The starting design was a 67-residue minibinder that laid two helices against a bacterial diguanylate cyclase, covering a short strand and the loops and helices around it. All the structures and binding outcomes described here were predicted by computation, and none was measured.

Target sequence: MAEDLQIVQGDKATQYQALIPQIKGLLEGEPDLVANLANVAAALKEQFGWFWVGFYLVKQDELVLGPFQGPVACTRIRKGRGVCGTSWAQATTLVVPDVEAFPGHIACSSLSKSEIVVPLIKDGIVAGVLDVDSELPDHFDTTDQQYLEEIVKLISL

Starting binder sequence: NEKEIIRRIERHIEPFLQNFLTILGAFLEWAKENPDPEERRKQFRKFVKMDKENFKSLLRQIEKELQ

Here is the predicted structure of the unmutated complex.
Amino acid sequence: MAEDLQIVQGDKATQYQALIPQIKGLLEGEPDLVANLANVAAALKEQFGWFWVGFYLVKQDELVLGPFQGPVACTRIRKGRGVCGTSWAQATTLVVPDVEAFPGHIACSSLSKSEIVVPLIKDGIVAGVLDVDSELPDHFDTTDQQYLEEIVKLISL
Amino acid sequence: NEKEIIRRIERHIEPFLQNFLTILGAFLEWAKENPDPEERRKQFRKFVKMDKENFKSLLRQIEKELQ
């Protein structure tokens, strides 16, 4: 059963706090990973309006493009390459206020200025990443990290 | 409550340090594959400029928690 998201205005912590219960509701009872990733990307895009938000999934030795919202993107990213590949290799969230300053940056879009990447971890193993890009510099901070890490933990892998 | 405020501040500091170390590590791995000293120095300066922005963002987050 699909329901309209209740979009909240205010500071970002308030927006995340209102969104998380709704994401829990979207995921409840749905066992299919692709469906759940698609709905999480859509919910984040609707609430925050980011330039690009989506997932890459680990398939053997690469990150492969999964569900997303935004313009076309790179389809495959090697471990340790770019922000997404580094987040995978280190199993840690990366907050990048200037993507042009990231060593080995993979420029899938010249319009992206800042980025946050959050790994999806199951039993200590990275299964994929949530990747979020903004056309604004310095758009993400530790508040985004805190709440996005909470959100990806809701996704059954 | 003072303990809760301190915990919220710590939750911003720890990720900042992890992010700094991870990106610095990425720079070092990149530098192993790029032998040109001038390019390594340019990339390091970009990293320093980016880290300054992350630090300013951390300070803004701490100020919010103290209010």

Along the binder's first helix, His12 hydrogen-bonded to target Thr142, Pro15 rested against target Gln145, and Asn19 hydrogen-bonded to the backbone of Val95 in the target's strand. Further along, Thr22 met the target's Gln90, Thr92 and Leu94, while Ile23 and Trp30 lay against its Phe102 and Pro103, respectively.

From the second helix, Gln43, Lys46, Met50, Glu53 and Asn54 covered the target between Pro97 and Pro103. Near the end of that helix, Arg60 formed a salt bridge with target Asp138, and Gln61 hydrogen-bonded to target Asp141 and Thr143.

The first candidate, P15S, was predicted to improve binding. Where the proline had leaned on target Gln145, the serine sat against target Thr142, and on the other helix binder Asn54 gained a hydrogen bond to the backbone of target Val95. Proline lacks the amide hydrogen that a helix uses for its own bonding, so replacing it may have let the first helix settle more comfortably. This design became the baseline.

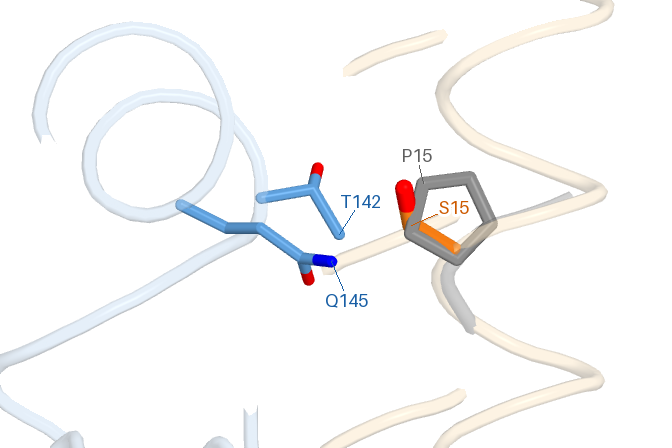
P15S beside target Thr142 and Gln145, with the old side chain in gray, the new one in orange and target residues in blue. The close-ups each come from a single predicted structure, whose polar contacts are dashed; some don't hold up in repeat predictions, and the text doesn't count them.

M50Y, in the second helix, was strongly disfavored by the calculation. The methionine had nestled against target Pro97 and Ala101, whereas the tyrosine variant could not be placed reliably on the target. There were thus no new contacts to interpret, though a rigid ring may simply not fit where a flexible chain did.

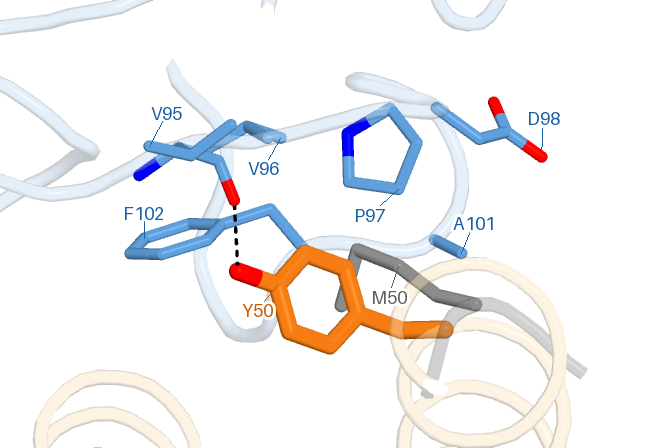
M50Y with target Val95, Val96, Pro97, Asp98, Ala101 and Phe102.

With M50H at the same position, the modelled interaction again became much weaker. No trustworthy binding mode emerged to replace methionine's packing against target Pro97 and Ala101. Histidine is smaller than tyrosine, which suggested that shape or polarity mattered as well as bulk. Met50 was retained.

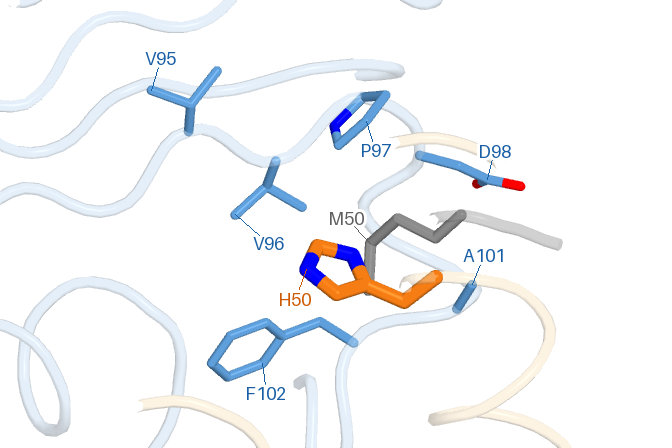
M50H alongside the target stretch from Val95 to Phe102.

H12G, in the first helix, was predicted to impair binding. Histidine had both packed against target Thr142 and hydrogen-bonded to it, while glycine only grazed it. Binder Ser15 also lost its contact with that threonine, and binder Asn54 and Gln61 lost their hydrogen bonds to target Val95 and Asp141. New contacts from binder Ile23 and Phe27 to target Pro103 did not compensate. The binder had probably shifted once this anchor was gone, and glycine may also have loosened the helix.

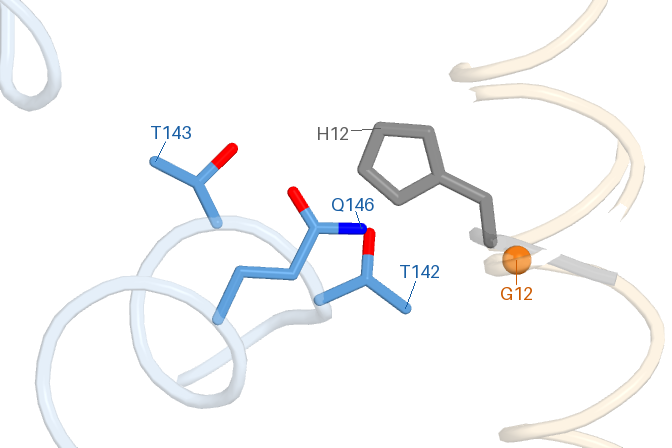
H12G near target Thr142, Thr143 and Gln146.

The next mutation, E33L, left the modelled interaction essentially unchanged. At this far end of the first helix, neither glutamate nor leucine kept a lasting contact with the target, so the added hydrophobic surface apparently had nothing to cover. The baseline kept its glutamate.

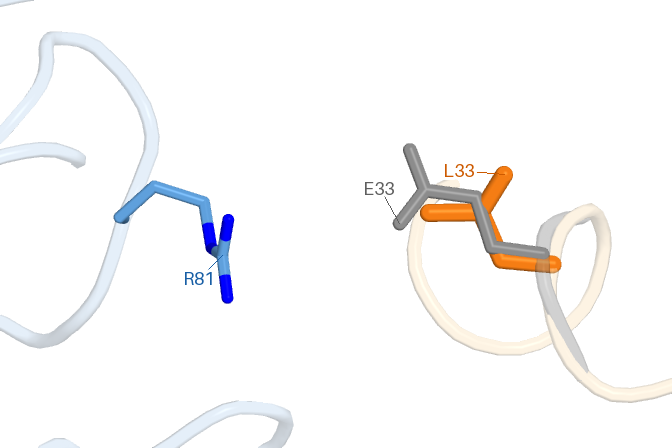
E33L shown with target Arg81.

Shortening a first-helix side chain with I23V was predicted to weaken binding. Isoleucine had lain against target Phe102, and valine touched both that ring and target Pro103, so the contacts alone did not explain the loss. Perhaps isoleucine's extra carbon filled the space more snugly. The mutation was not kept.

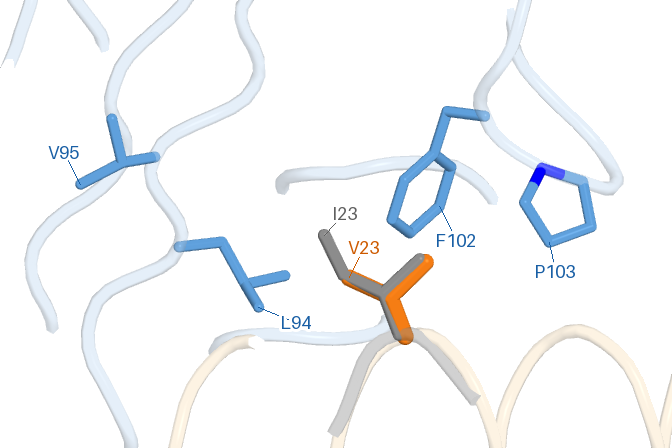
I23V among target Leu94, Val95, Phe102 and Pro103.

A candidate combining Q18Y and I23V made the modelled interaction far weaker. Binder Tyr18 only brushed target Thr92, as the glutamine had, and Val23 kept the contact with target Phe102. Since the pair fared worse than I23V alone, the tyrosine probably added a cost in this combination, although its contacts gave no clear reason.

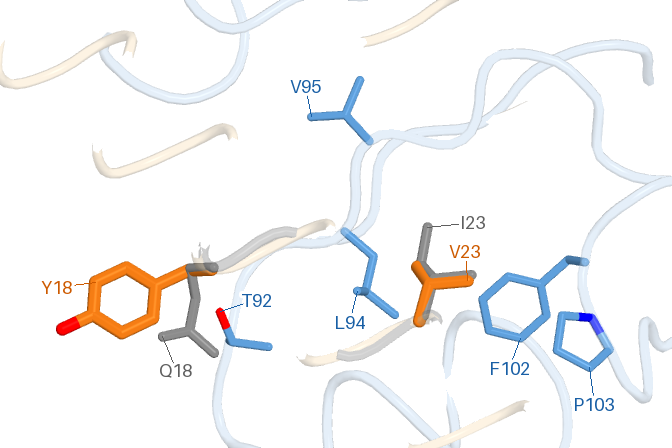
Q18Y and I23V with target Thr92, Leu94, Val95, Phe102 and Pro103.

W30Y and E33Q, made together late in the first helix, were predicted to be harmful. Tyrosine still lay on target Pro103, as tryptophan had, and binder Ala26 picked up a contact with the same proline. Binder position 33 stayed out of steady contact. Aromatic faces pack well against proline, so losing the broader tryptophan ring was the likelier cause, but neither mutation was tested alone. The baseline still carried only P15S.

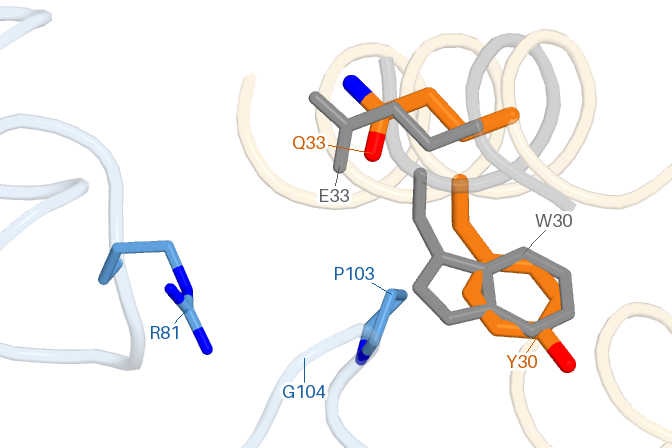
W30Y and E33Q with target Arg81, Pro103 and Gly104.

R11F, earlier in the same helix, was favored by the calculation. The arginine had scarcely reached target Gln146, whereas phenylalanine settled against both Gln145 and Gln146 on the target helix. Although glutamine is polar, its methylene groups and flat amide offer a surface for an aromatic ring, which plausibly accounted for the gain. Phe11 joined Ser15 in the baseline.

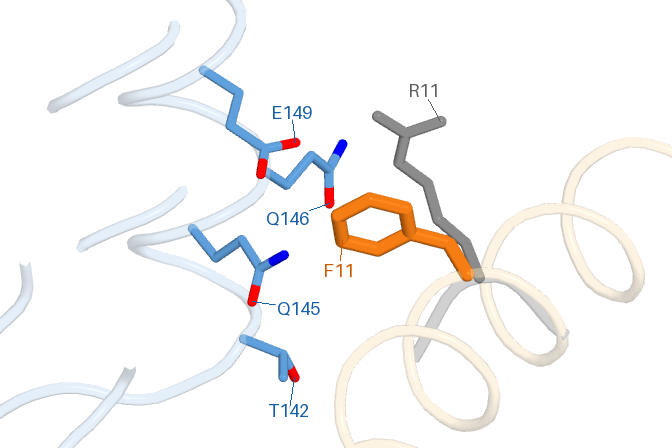
R11F beside target Thr142, Gln145, Gln146 and Glu149.

The conservative mutation E33D was predicted to be harmless, with no benefit either. Aspartate kept the charge on a shorter side chain and, like glutamate, found no stable partner on the target. It was not carried forward.

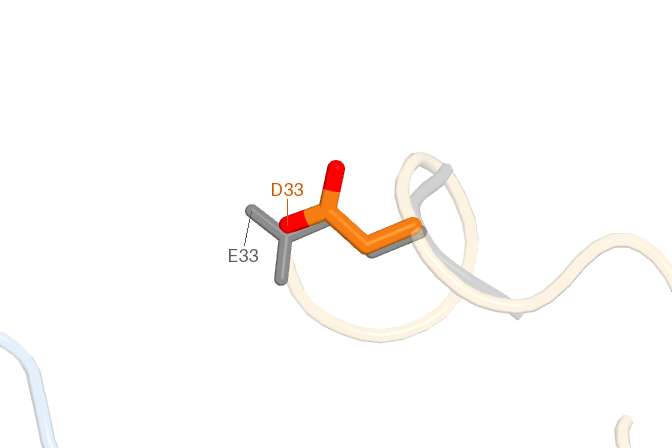
E33D, with no target residue near enough to be drawn.

N19S, in the middle of the first helix, was predicted to weaken binding severely. Asparagine had packed against target Val95 and hydrogen-bonded to its backbone. Serine merely skimmed target Thr93, Leu94 and Val95, and binder Met50 also lost a contact with target Val96. Backbone groups in a strand have little freedom to move toward a partner, so serine was probably too short to make the bond. Asn19 stayed.

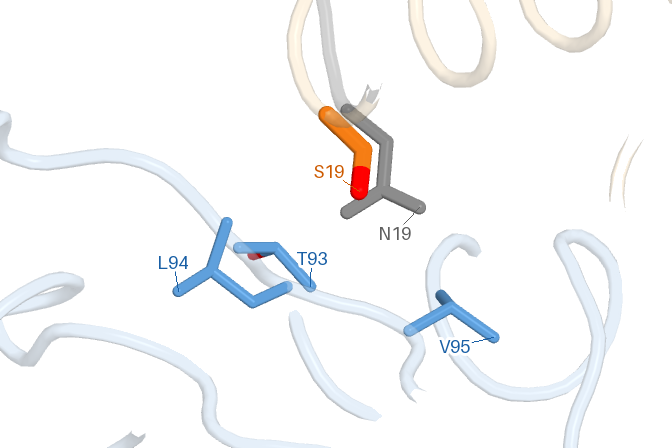
N19S next to target Thr93, Leu94 and Val95.

The calculation was indifferent to F27Y. Both rings rested on target Pro103 from this first-helix position, and the added hydroxyl made no new contact, suggesting that the aromatic face was what the site used. The baseline retained phenylalanine.

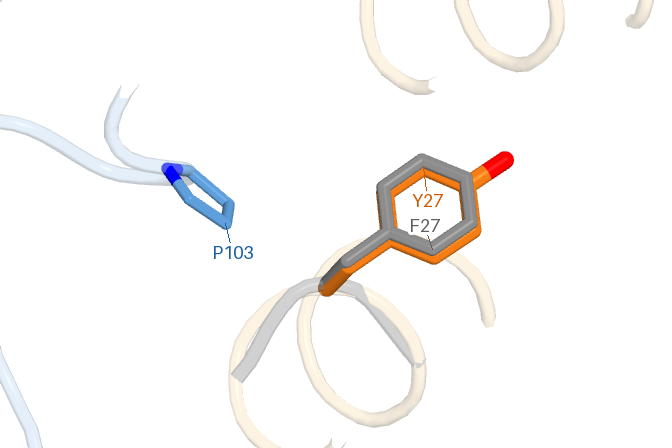
F27Y with target Pro103.

Pairing F11S with A26S in the first helix was predicted to impair binding greatly. Binder Ser11 formed a hydrogen bond to target Gln146 but gave up the ring's packing across target Gln145 and Gln146. Binder Ser26, like the alanine, made only glancing contact with target Thr86, Phe102 and Pro103. An exposed hydrogen bond competes with water and may have been a poor exchange for the ring, in keeping with R11F, but a cost from A26S could not be excluded. Neither was kept.

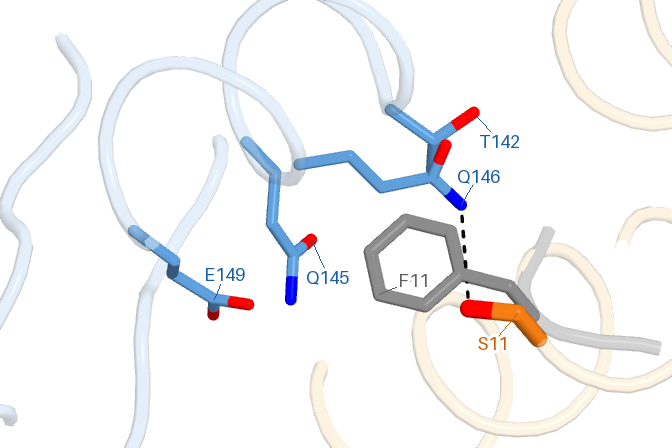
F11S beside target Thr142, Gln145, Gln146 and Glu149.

With Q43M in the second helix, predicted binding stayed about the same. Methionine preserved the contact with target Pro103 but could not reproduce glutamine's hydrogen bond to the backbone of target Ala101, while binder Met50 gained a contact with target Asp98. Either that bond contributed little or the altered packing offset its loss. Gln43 remained in the baseline.

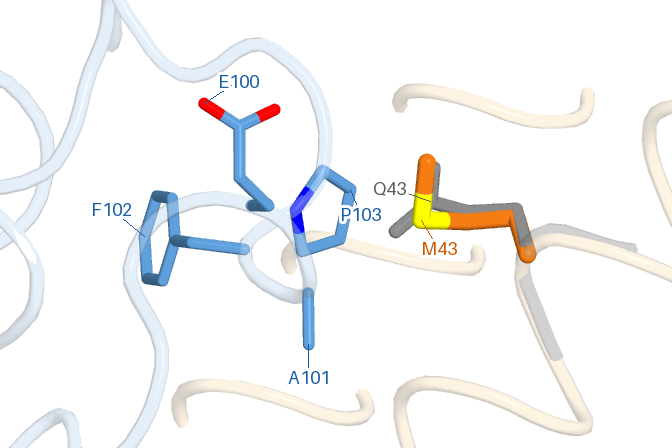
Q43M near target Glu100, Ala101, Phe102 and Pro103.

When E53L and Q61M were introduced together in the second helix, the modelled interaction became stronger. Binder Glu53 had touched target Pro97 while holding its negative charge close to target Asp138. Leucine kept the proline contact and packed against the aspartate, presumably relieving the repulsion. Binder Met61 traded glutamine's hydrogen bonds to target Asp141 and Thr143 for packing against that aspartate, and binder Met50 gained a contact with target Asp98. The two mutations were not tested separately, so neither could be credited alone, and both entered the baseline.

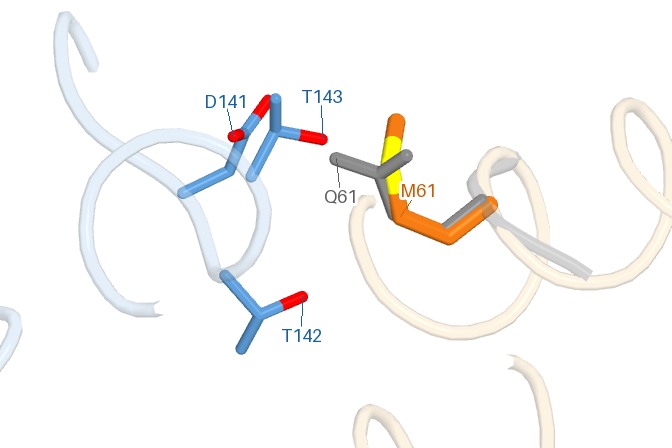
Q61M with target Asp141, Thr142 and Thr143.

On this new baseline, M50F was predicted to be very harmful. Phenylalanine retained methionine's contacts with target Pro97, Asp98 and Ala101 and even added target Val96, so missing contacts were not the explanation. Tyrosine, histidine and now a wholly nonpolar ring had all been strongly disfavored here, which pointed to shape more than polarity. The site seemed to need a slender chain able to bend along the target surface, and methionine stayed.

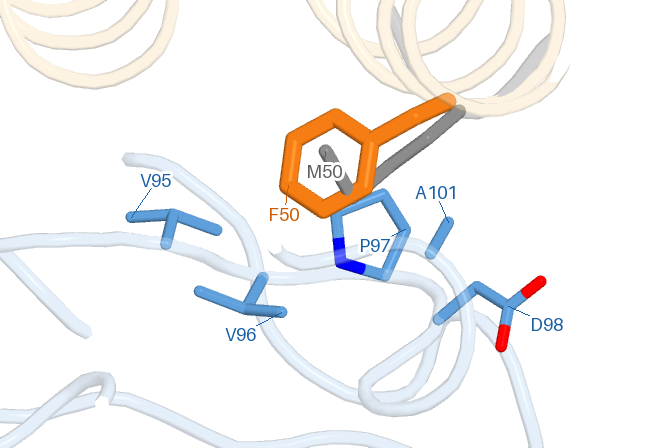
M50F with target Val95, Val96, Pro97, Asp98 and Ala101.

Reversing a charge with K32E made no appreciable difference to predicted binding. Neither lysine nor glutamate engaged the target consistently from this position late in the first helix, and the mutation was not adopted.

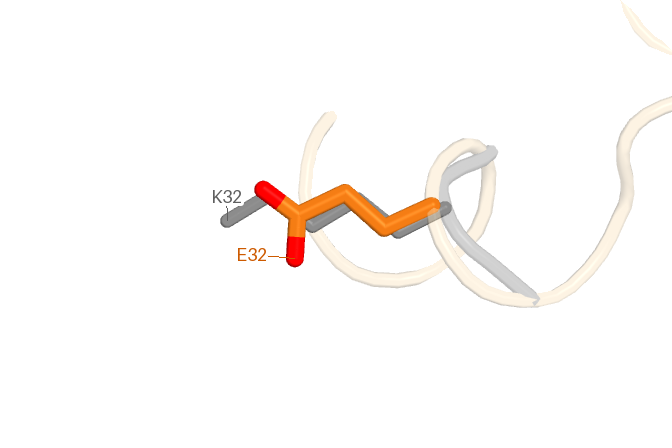
K32E, with no target residue close enough to appear.

The best design overall carried R11F, P15S, E53L and Q61M. The calculation favored it by a wide margin over the starting design, and its interface was predicted with confidence.

Final binder sequence: NEKEIIRRIEFHIESFLQNFLTILGAFLEWAKENPDPEERRKQFRKFVKMDKLNFKSLLRMIEKELQ

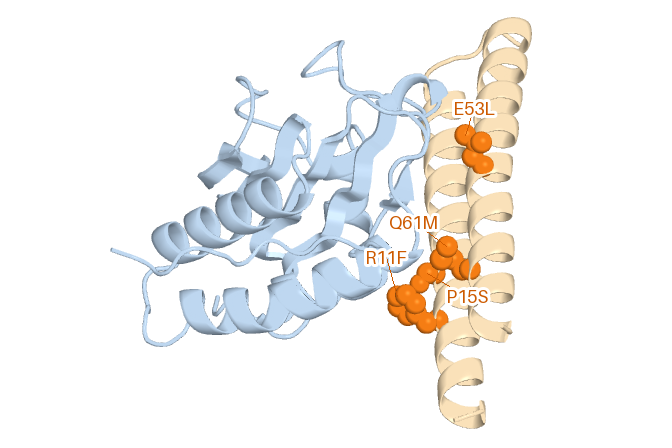
The final complex, with the target in pale blue, the binder in pale orange and the side chains that differ from the start as orange spheres.

Taken together, the predictions favored a binder with Asn19 reaching the backbone of target Val95, which Asn54 also hydrogen-bonded, and a flexible Met50 lying over target Pro97, Asp98 and Ala101. Against the target helix bearing Thr142, Gln145 and Gln146, they preferred an aromatic ring at binder position 11, histidine at 12, and serine over proline at 15. The target's Phe102 and Pro103 were best served by binder Ile23, by either phenylalanine or tyrosine at 27, and probably by Trp30. Facing target Asp138 and Asp141, the uncharged binder residues Leu53 and Met61 were favored as a pair.

The calculations argued against rings at binder position 50, against shortening the side chains at 12, 19 or 23, and more tentatively against tyrosine at 18 or a negative charge beside target Asp138. The substitutions tried singly at binder positions 32, 33 and 43 were tolerated but brought no predicted gain.